# Tuning a nanobody against a glutaredoxin/thioredoxin-like protein

The target is a glutaredoxin/thioredoxin-like protein from the Parcubacteria group.

Target sequence: MKKITLDVLTTPGCIHCDEFLDFWQLIAGEWPNVTMREISIITIEGQVLARKHQMFAAPSIIVNDEVFASGGFNTVKFVEKIRELSI

Starting nanobody, numbered sequentially along its chain: QVQLQESGGGLVQAGGSLRLSCTTSGLEGPPNVASWFRQAPGEEREFVGAIFSRYGSTDYADSVKGRFTISRDNAKNTFYLQMNSLKTEDTAVYYCAALARDRQSPSIGQPYWGQGTQVTVSS

The predicted pose of the binder on its target:
């Protein structure tokens, strides 16, 4: 399977961030090709990512350096994206 | 010794209803996420829906929104999938899954899966 980077940009107290991270943890064992990083916006790297992708809503879900979703997520579309990129 | 066990699968006519149950044992508290997936023959496993324990929010696949409802009964260590207005396209093996802590090793949540229950919707 092709390697995939998954960067999740979060803010403190973000409900949908917690939900995405929990969902990812539930399914991550099926996707050993995916390397996930949680990056808080309060860090230097988080600020750089927010500017690079013009992201102002959490969670910001970035797959292979391309914004997949911001402010929320669709679980079905996320899994379809990972499956498509893993081929 | 965590176990998730699905029940309630079977044969139902299109337009009918069915309720699946996932009974859990060996958990330290309720799951962080309780979820249903399904897999039809020759297809990949598909997300059906989830209930997130922390805030009580739910998420559903577009193909089942308005027809399926996930609920839970923490006193019975069980979560449910209520399936209404069933279509032949809903025919699949349904799996429950949970992100939860093992009572014997409760420090870290881990994913657990059931063995699956067959749902067949006939026309």
């Amino acid at each position: 399977m092709k390697k995939i980077t998954l960067d999740v940009l979060t803010t403190p107290g973000c409900i949908h961030c917690d939900e995405f991270l929990d969902f990812w943890q539930l399914i991550a064992g099926e996707w050993p090709n995916v390397t996930m990083r949680e990056i808080s916006i309060i860090t230097i790297e988080g600020q750089v990512l927010a500017r690079k992708h013009q992201m102002f809503a959490a969670p910001s879900i970035i797959v292979n350096d391309e914004v997949f979703a911001s402010g929320g997520f669709n679980t079905v579309k996320f899994v379809e994206k990972i499956r498509e990129l893993s081929i | 010794q965590v176990q998730l066990q699905e029940s309630g699968g079977g044969l139902v006519q299109a337009g009918g209803s069915l309720r699946l149950s996932c009974t859990t044992s060996g958990l330290e508290g309720p799951p962080n996420v309780a979820s249903w997936f399904r897999q039809a023959p020759g297809e990949e496993r598909e997300f059906v829906g989830a209930i997130f324990s922390r805030y009580g929010s739910t998420d559903y696949a577009d193909s089942v929104k308005g027809r399926f409802t996930i609920s839970r009964d923490n006193a019975k260590n069980t979560f449910y999938l209520q399936m209404n207005s069933l279509k032949t396209e809903d025919t699949a093996v349904y799996y429950c899954a949970a992100l939860a802590r093992d009572r014997q090793s409760p420090s870290i949540g881990q994913p657990y899966w059931g063995q699956g229950t067959q749902v067949t919707v006939s026309s």

Every structure here is modeled, and every binding outcome is a prediction drawn from those models rather than a measurement.

## Ser35 to Tyr, Phe52 to Val, Gly109 to Val

What happens when CDR1 and CDR3 gain bulk while CDR2 loses a ring?

Result: A large predicted loss. The variant has no reliable placement. Originally, Ser35 grazes target Leu26, Phe52 rests against target Glu19 and Phe23, and Gly109 makes a backbone hydrogen bond to target Gln25. Crowding or lost aromatic packing could be responsible.

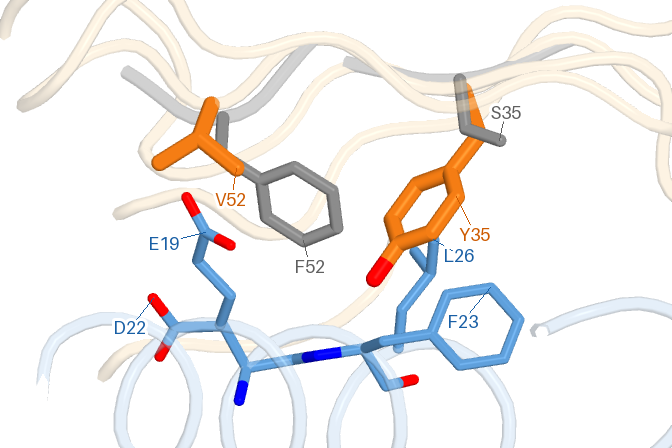
Phe52 to Val and Ser35 to Tyr overlaid on the earlier pose, with old side chains gray, new ones orange, and target Glu19, Asp22, Phe23 and Leu26 blue. Throughout, dashed lines are the polar contacts of just the one model drawn; the description keeps to bonds found in a majority of the models.

## Gly29 to Tyr, Asn32 to Ser

How does CDR1 respond to an added ring and a shorter polar side chain?

Result: The variant outperforms the start in silico and becomes the current lead. Asn32 only brushes target Asp22, whereas Ser32 hydrogen-bonds to it, a natural pairing of hydroxyl and carboxylate. Tyr29 makes no lasting contact, so serine is the likelier contributor, though neither is tested alone.

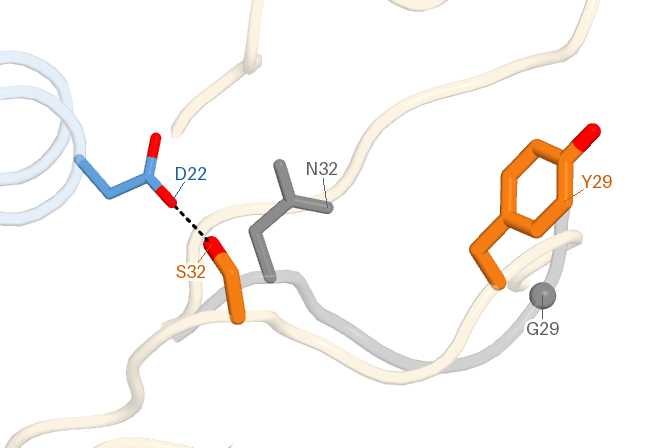
Asn32 to Ser and Gly29 to Tyr, with target Asp22.

## Arg54 to Ser, Ile108 to Lys

Does it matter if CDR2 loses a positive charge and CDR3 gains one?

Result: Predicted binding is essentially unchanged, and the current lead stays. Position 54 trades packing against target Ile15 for a hydrogen bond to target Glu19, perhaps an even exchange. Either residue at 108 only skims target Gln25.

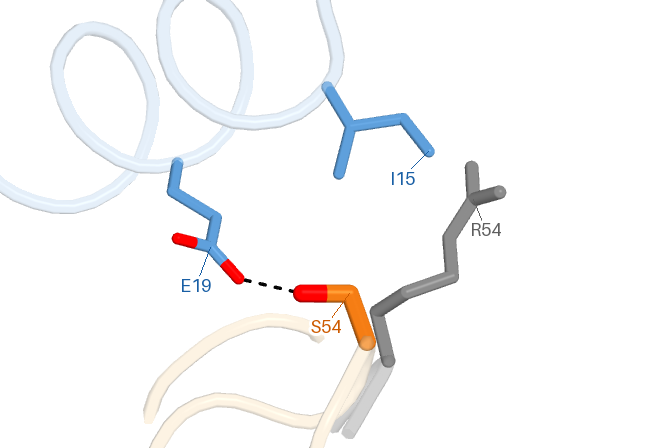
Arg54 to Ser, with target Ile15 and Glu19.

## Leu99 to Ile, Pro111 to Ala

What follows from reshaping two nonpolar CDR3 residues?

Result: The pair is predicted to destabilize the complex severely. In the current lead, Leu99 lies against target Asp22, Gln25 and Leu26, and Pro111 also meets that leucine. No convincing pose emerges, suggesting that this patch depends on leucine's shape, proline's rigidity or both.

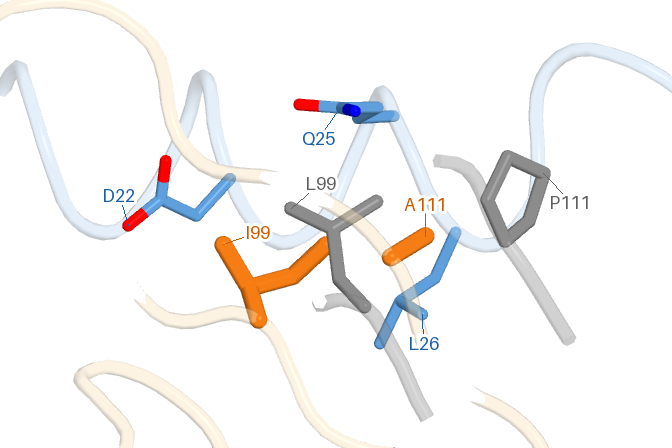
Leu99 to Ile and Pro111 to Ala, with target Asp22, Gln25 and Leu26.

## Arg54 to Leu, Asp59 to Gln

What if two charged CDR2 residues become neutral?

Result: A tie in silico, so neither mutation is kept. Leu54 touches target Ile15 as arginine did, while Gln59 retains hydrogen bonding to target Thr75 and reaches the backbone of target Phe73. Each replacement seems to cover its predecessor's role.

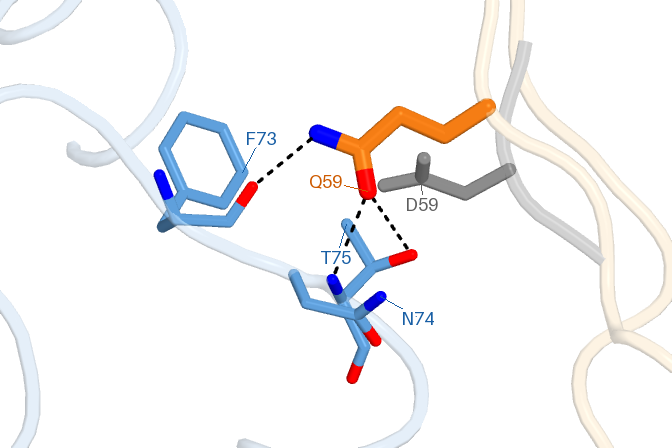
Asp59 to Gln, with target Phe73, Asn74 and Thr75.

## Arg54 to Ser, Leu99 to Val, Pro111 to Leu

How does serine in CDR2 fare alongside redistributed bulk in CDR3?

Result: This variant underperforms in silico. Ser54 hydrogen-bonds to target Glu19 and Leu111 still meets target Leu26, but the shorter Val99 no longer reaches target Gln25. Framework Glu44 also loses its salt bridge to target Arg83. These losses may outweigh the new bonding.

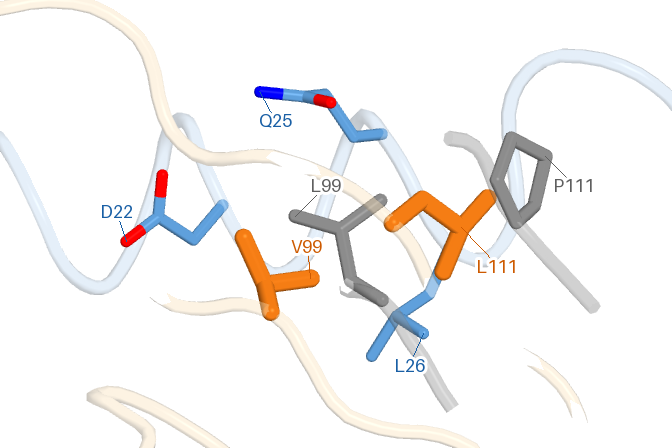
Leu99 to Val and Pro111 to Leu, with target Asp22, Gln25 and Leu26.

## Gly56 to Ser, Ala100 to Gly

What comes of removing a glycine from CDR2 and adding one to CDR3?

Result: A predicted gain, and both mutations join the current lead. Neither position holds the target before or after, so the effect may come through loop shape. Elsewhere, Phe47 gains packing with target Val79 and Ala50 with target Phe23. Arg54 forms a salt bridge to target Glu19, although Asp59 stops hydrogen-bonding to target Thr75.

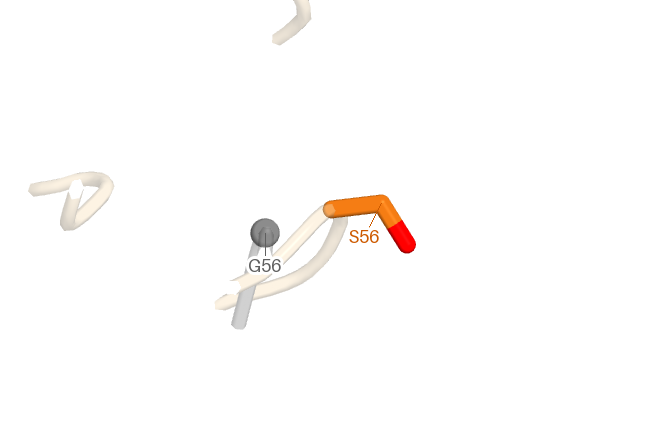
Gly56 to Ser, with the old binder overlaid on the new pose and no target residue near enough to draw.

## Arg103 to Ile, Gln104 to Glu

What does a more negative CDR3 do?

Result: It is predicted to impair binding greatly. Neither position has a steady target contact in either design, so direct contacts do not explain this. Arg54 and Tyr55 lose their bonds to target Glu19, and the charge shift may suit the acidic target helix poorly.

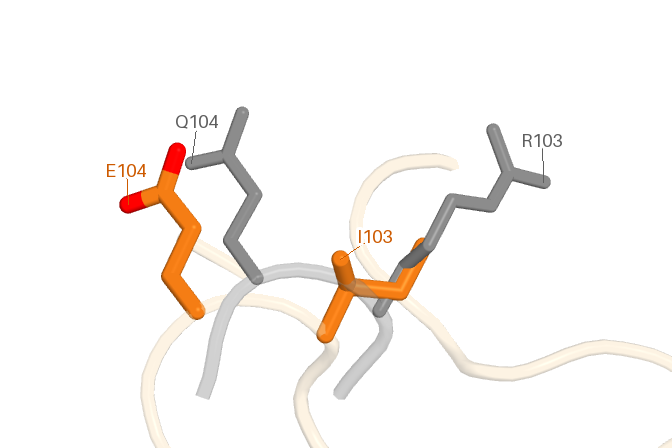
Arg103 to Ile and Gln104 to Glu, with no target residue near enough to draw.

## Ser35 to Gly, Arg54 to Ser

How do smaller residues in CDR1 and CDR2 work together?

Result: They are predicted to stabilize the complex and are carried forward. Ser54 replaces arginine's contacts with target Ile15 and Glu19 with a hydrogen bond to that glutamate, and Asp59 bonds to target Thr75 again. Position 35 still only grazes target Leu26. Earlier variants containing Ser54 show no gain, so Gly35 or the changed background may matter.

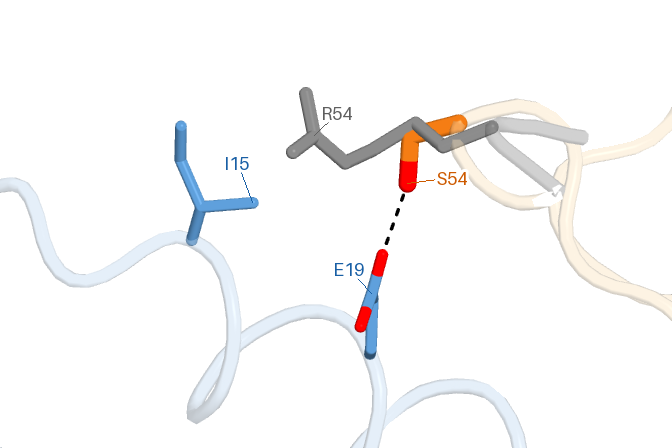
Arg54 to Ser, with target Ile15 and Glu19.

## Val33 to Gln, Ser54 to Lys, Tyr55 to Leu

What if CDR1 takes an amide while CDR2 gains a charge and sheds a ring?

Result: The predicted loss is large, with no dependable pose. Val33 normally nestles against target Asp22, Phe23 and Leu26, where a longer, polar glutamine may fit badly. The serine that bonds to target Glu19 is also gone, while Tyr55 has no stable contact to lose.

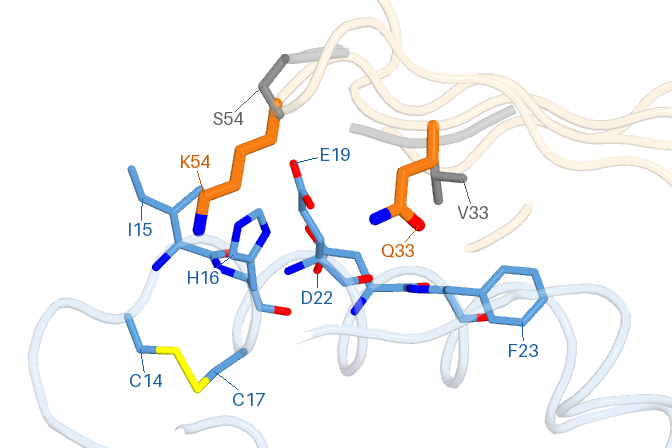
Val33 to Gln and Ser54 to Lys overlaid on the earlier pose, with target residues including Ile15, Glu19, Asp22 and Phe23.

## Tyr55 to Trp, Leu99 to Trp

How does the nanobody fare with tryptophan in both CDR2 and CDR3?

Result: It underperforms badly in silico. Trp99 keeps none of leucine's contacts with target Asp22, Gln25 and Leu26, and position 55 remains unengaged. The binder shifts and Gly109 loses its bond to target Gln25, suggesting that the indole is too large for position 99.

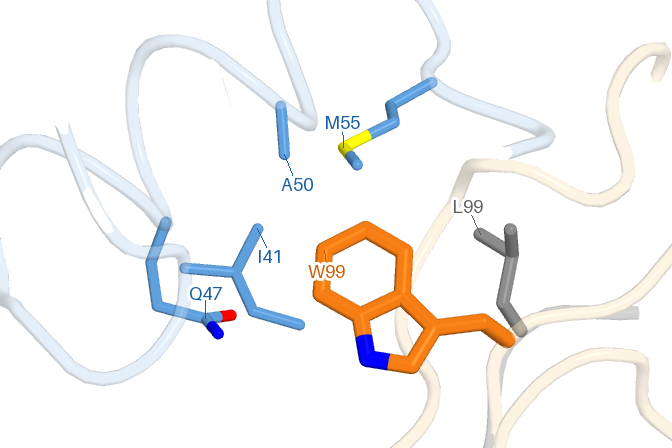
Leu99 to Trp, with the old binder overlaid on the new pose near target Ile41, Gln47, Ala50 and Met55.

## Tyr55 to Leu, Leu99 to Met

What about nonaromatic, hydrophobic side chains at the same positions?

Result: These are predicted to impair binding. Met99 retains target Gln25 and Leu26 but misses Asp22, and binder Ala50 leaves target Phe23. Leu55 finds no steady partner. Leucine's particular branching may fill this site better than methionine's straight chain.

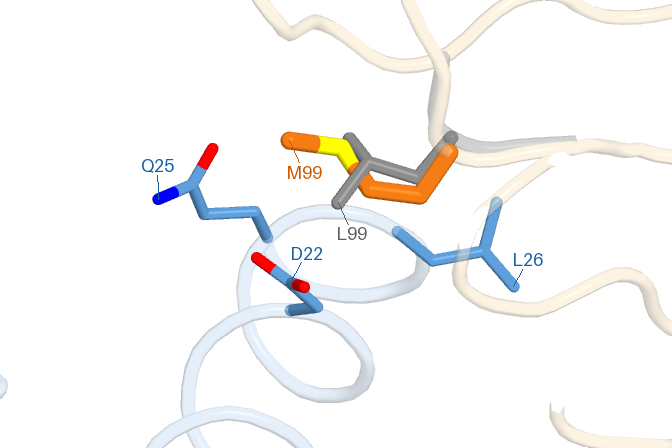
Leu99 to Met, with target Asp22, Gln25 and Leu26.

## Tyr55 to Asp, Pro111 to Tyr

What is the effect of an acid in CDR2 and an aromatic ring in CDR3?

Result: A steep predicted loss, and the binder cannot be placed with confidence. Tyrosine may overfill proline's spot against target Leu26. Although Tyr55 makes no steady contact, aspartate there could be repelled by the acidic target helix.

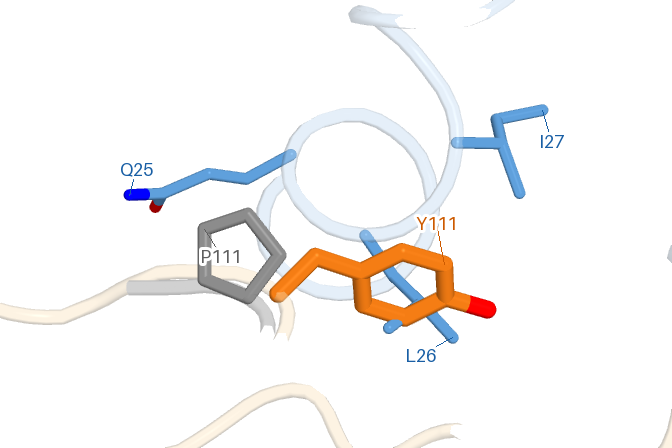
Pro111 to Tyr overlaid on the earlier pose, with target Gln25, Leu26 and Ile27.

## Val33 to Asp, Ala50 to Ile

How does a CDR1 acid combine with a larger hydrophobic residue in CDR2?

Result: The combination is predicted to destabilize the complex strongly. Asp33 gives up valine's packing with target Phe23 and Leu26 and sits near target Asp22, where like charges probably repel. Ile50 touches both of those hydrophobic residues, but the pose shifts and Ser32 loses its hydrogen bond.

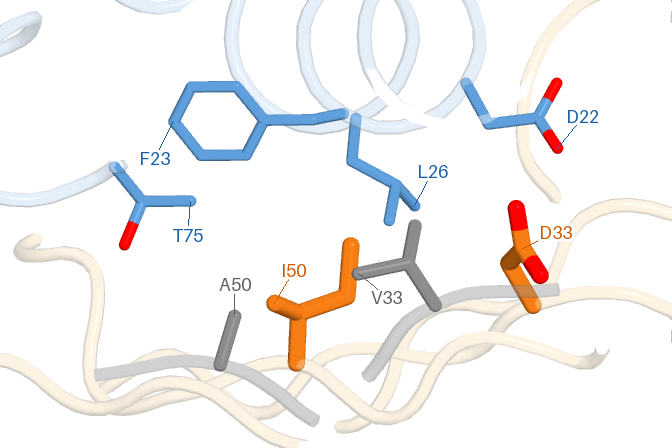
Val33 to Asp and Ala50 to Ile, with target Asp22, Phe23, Leu26 and Thr75.

## Val33 to Thr, Gly35 to Tyr, Gly109 to Arg

What happens when valine turns polar and glycines in CDR1 and CDR3 grow large?

Result: Predicted binding falls sharply, leaving no trustworthy pose. Thr33 would bring a hydroxyl toward target Phe23 and Leu26, and Arg109 replaces a residue bonded to target Gln25. Both variants containing Tyr35 lack a clear pose, which hints at crowding near target Leu26 without proving it.

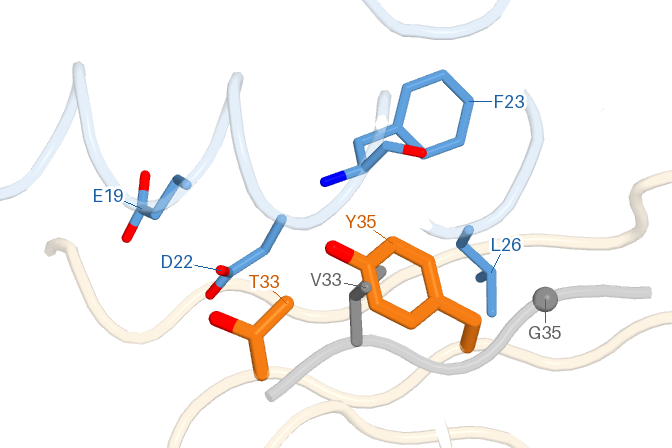
Gly35 to Tyr and Val33 to Thr, with target Glu19, Asp22, Phe23 and Leu26.

## Glu28 to Ala, Thr58 to Pro, Gly109 to Tyr

What if CDR1 loses an acid, CDR2 takes a proline and CDR3 adds a ring?

Result: The variant is predicted to improve binding and becomes the current lead. Tyr109 keeps the backbone hydrogen bond to target Gln25, packs against that residue and adds a hydrogen bond to target Asp22. This plausibly outweighs Leu99 losing touch with target Leu26. Positions 28 and 58 have no steady contacts but could contribute through charge or stiffness.

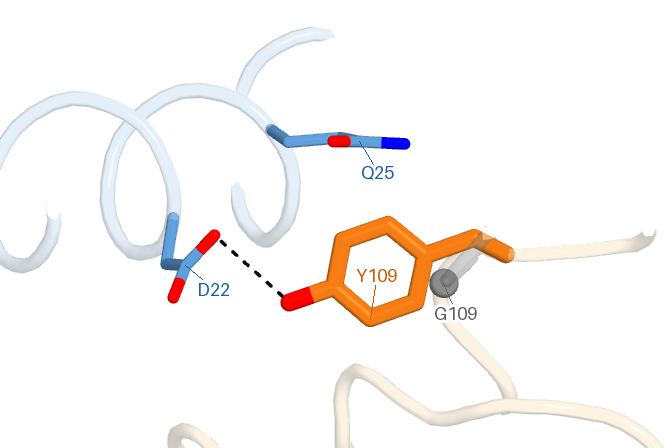
Gly109 to Tyr, with target Asp22 and Gln25.

## What this target wants from a binder

The best design overall far outperforms the start in silico. It carries Ala28, Tyr29, Ser32, Gly35, Ser54, Ser56, Pro58, Gly100 and Tyr109.

Final sequence: QVQLQESGGGLVQAGGSLRLSCTTSGLAYPPSVAGWFRQAPGEEREFVGAIFSSYSSPDYADSVKGRFTISRDNAKNTFYLQMNSLKTEDTAVYYCAALGRDRQSPSIYQPYWGQGTQVTVSS

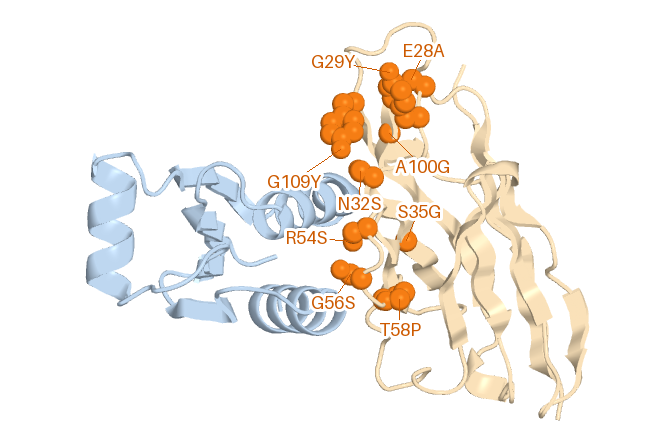
The final complex, with the target pale blue, the binder pale orange and side chains that differ from the start as orange spheres.

The predictions favor a closely fitted nonpolar center. Binder Val33, Ala50, Leu99 and Pro111 cover the target helix from Asp22 to Leu26. The aromatic Phe47 and Phe52 both span target Phe23 and Thr75, while Phe37 meets target Ile27.

Around that center, they favor hydrogen-bond donors facing acids: Ser32 and Tyr109 for target Asp22, and Ser54 for target Glu19. Binder Asp59 bonds to target Asn74 and Thr75. Framework Glu44, Arg45 and Asp62 supply opposite charges for target Arg83, Glu30 and Lys77, respectively.

Because the mutations come in groups, the cautions are inferences. The models disfavor polar or acidic residues at binder position 33, tyrosine at 35, replacements for Leu99 or Pro111, and a more negative CDR3.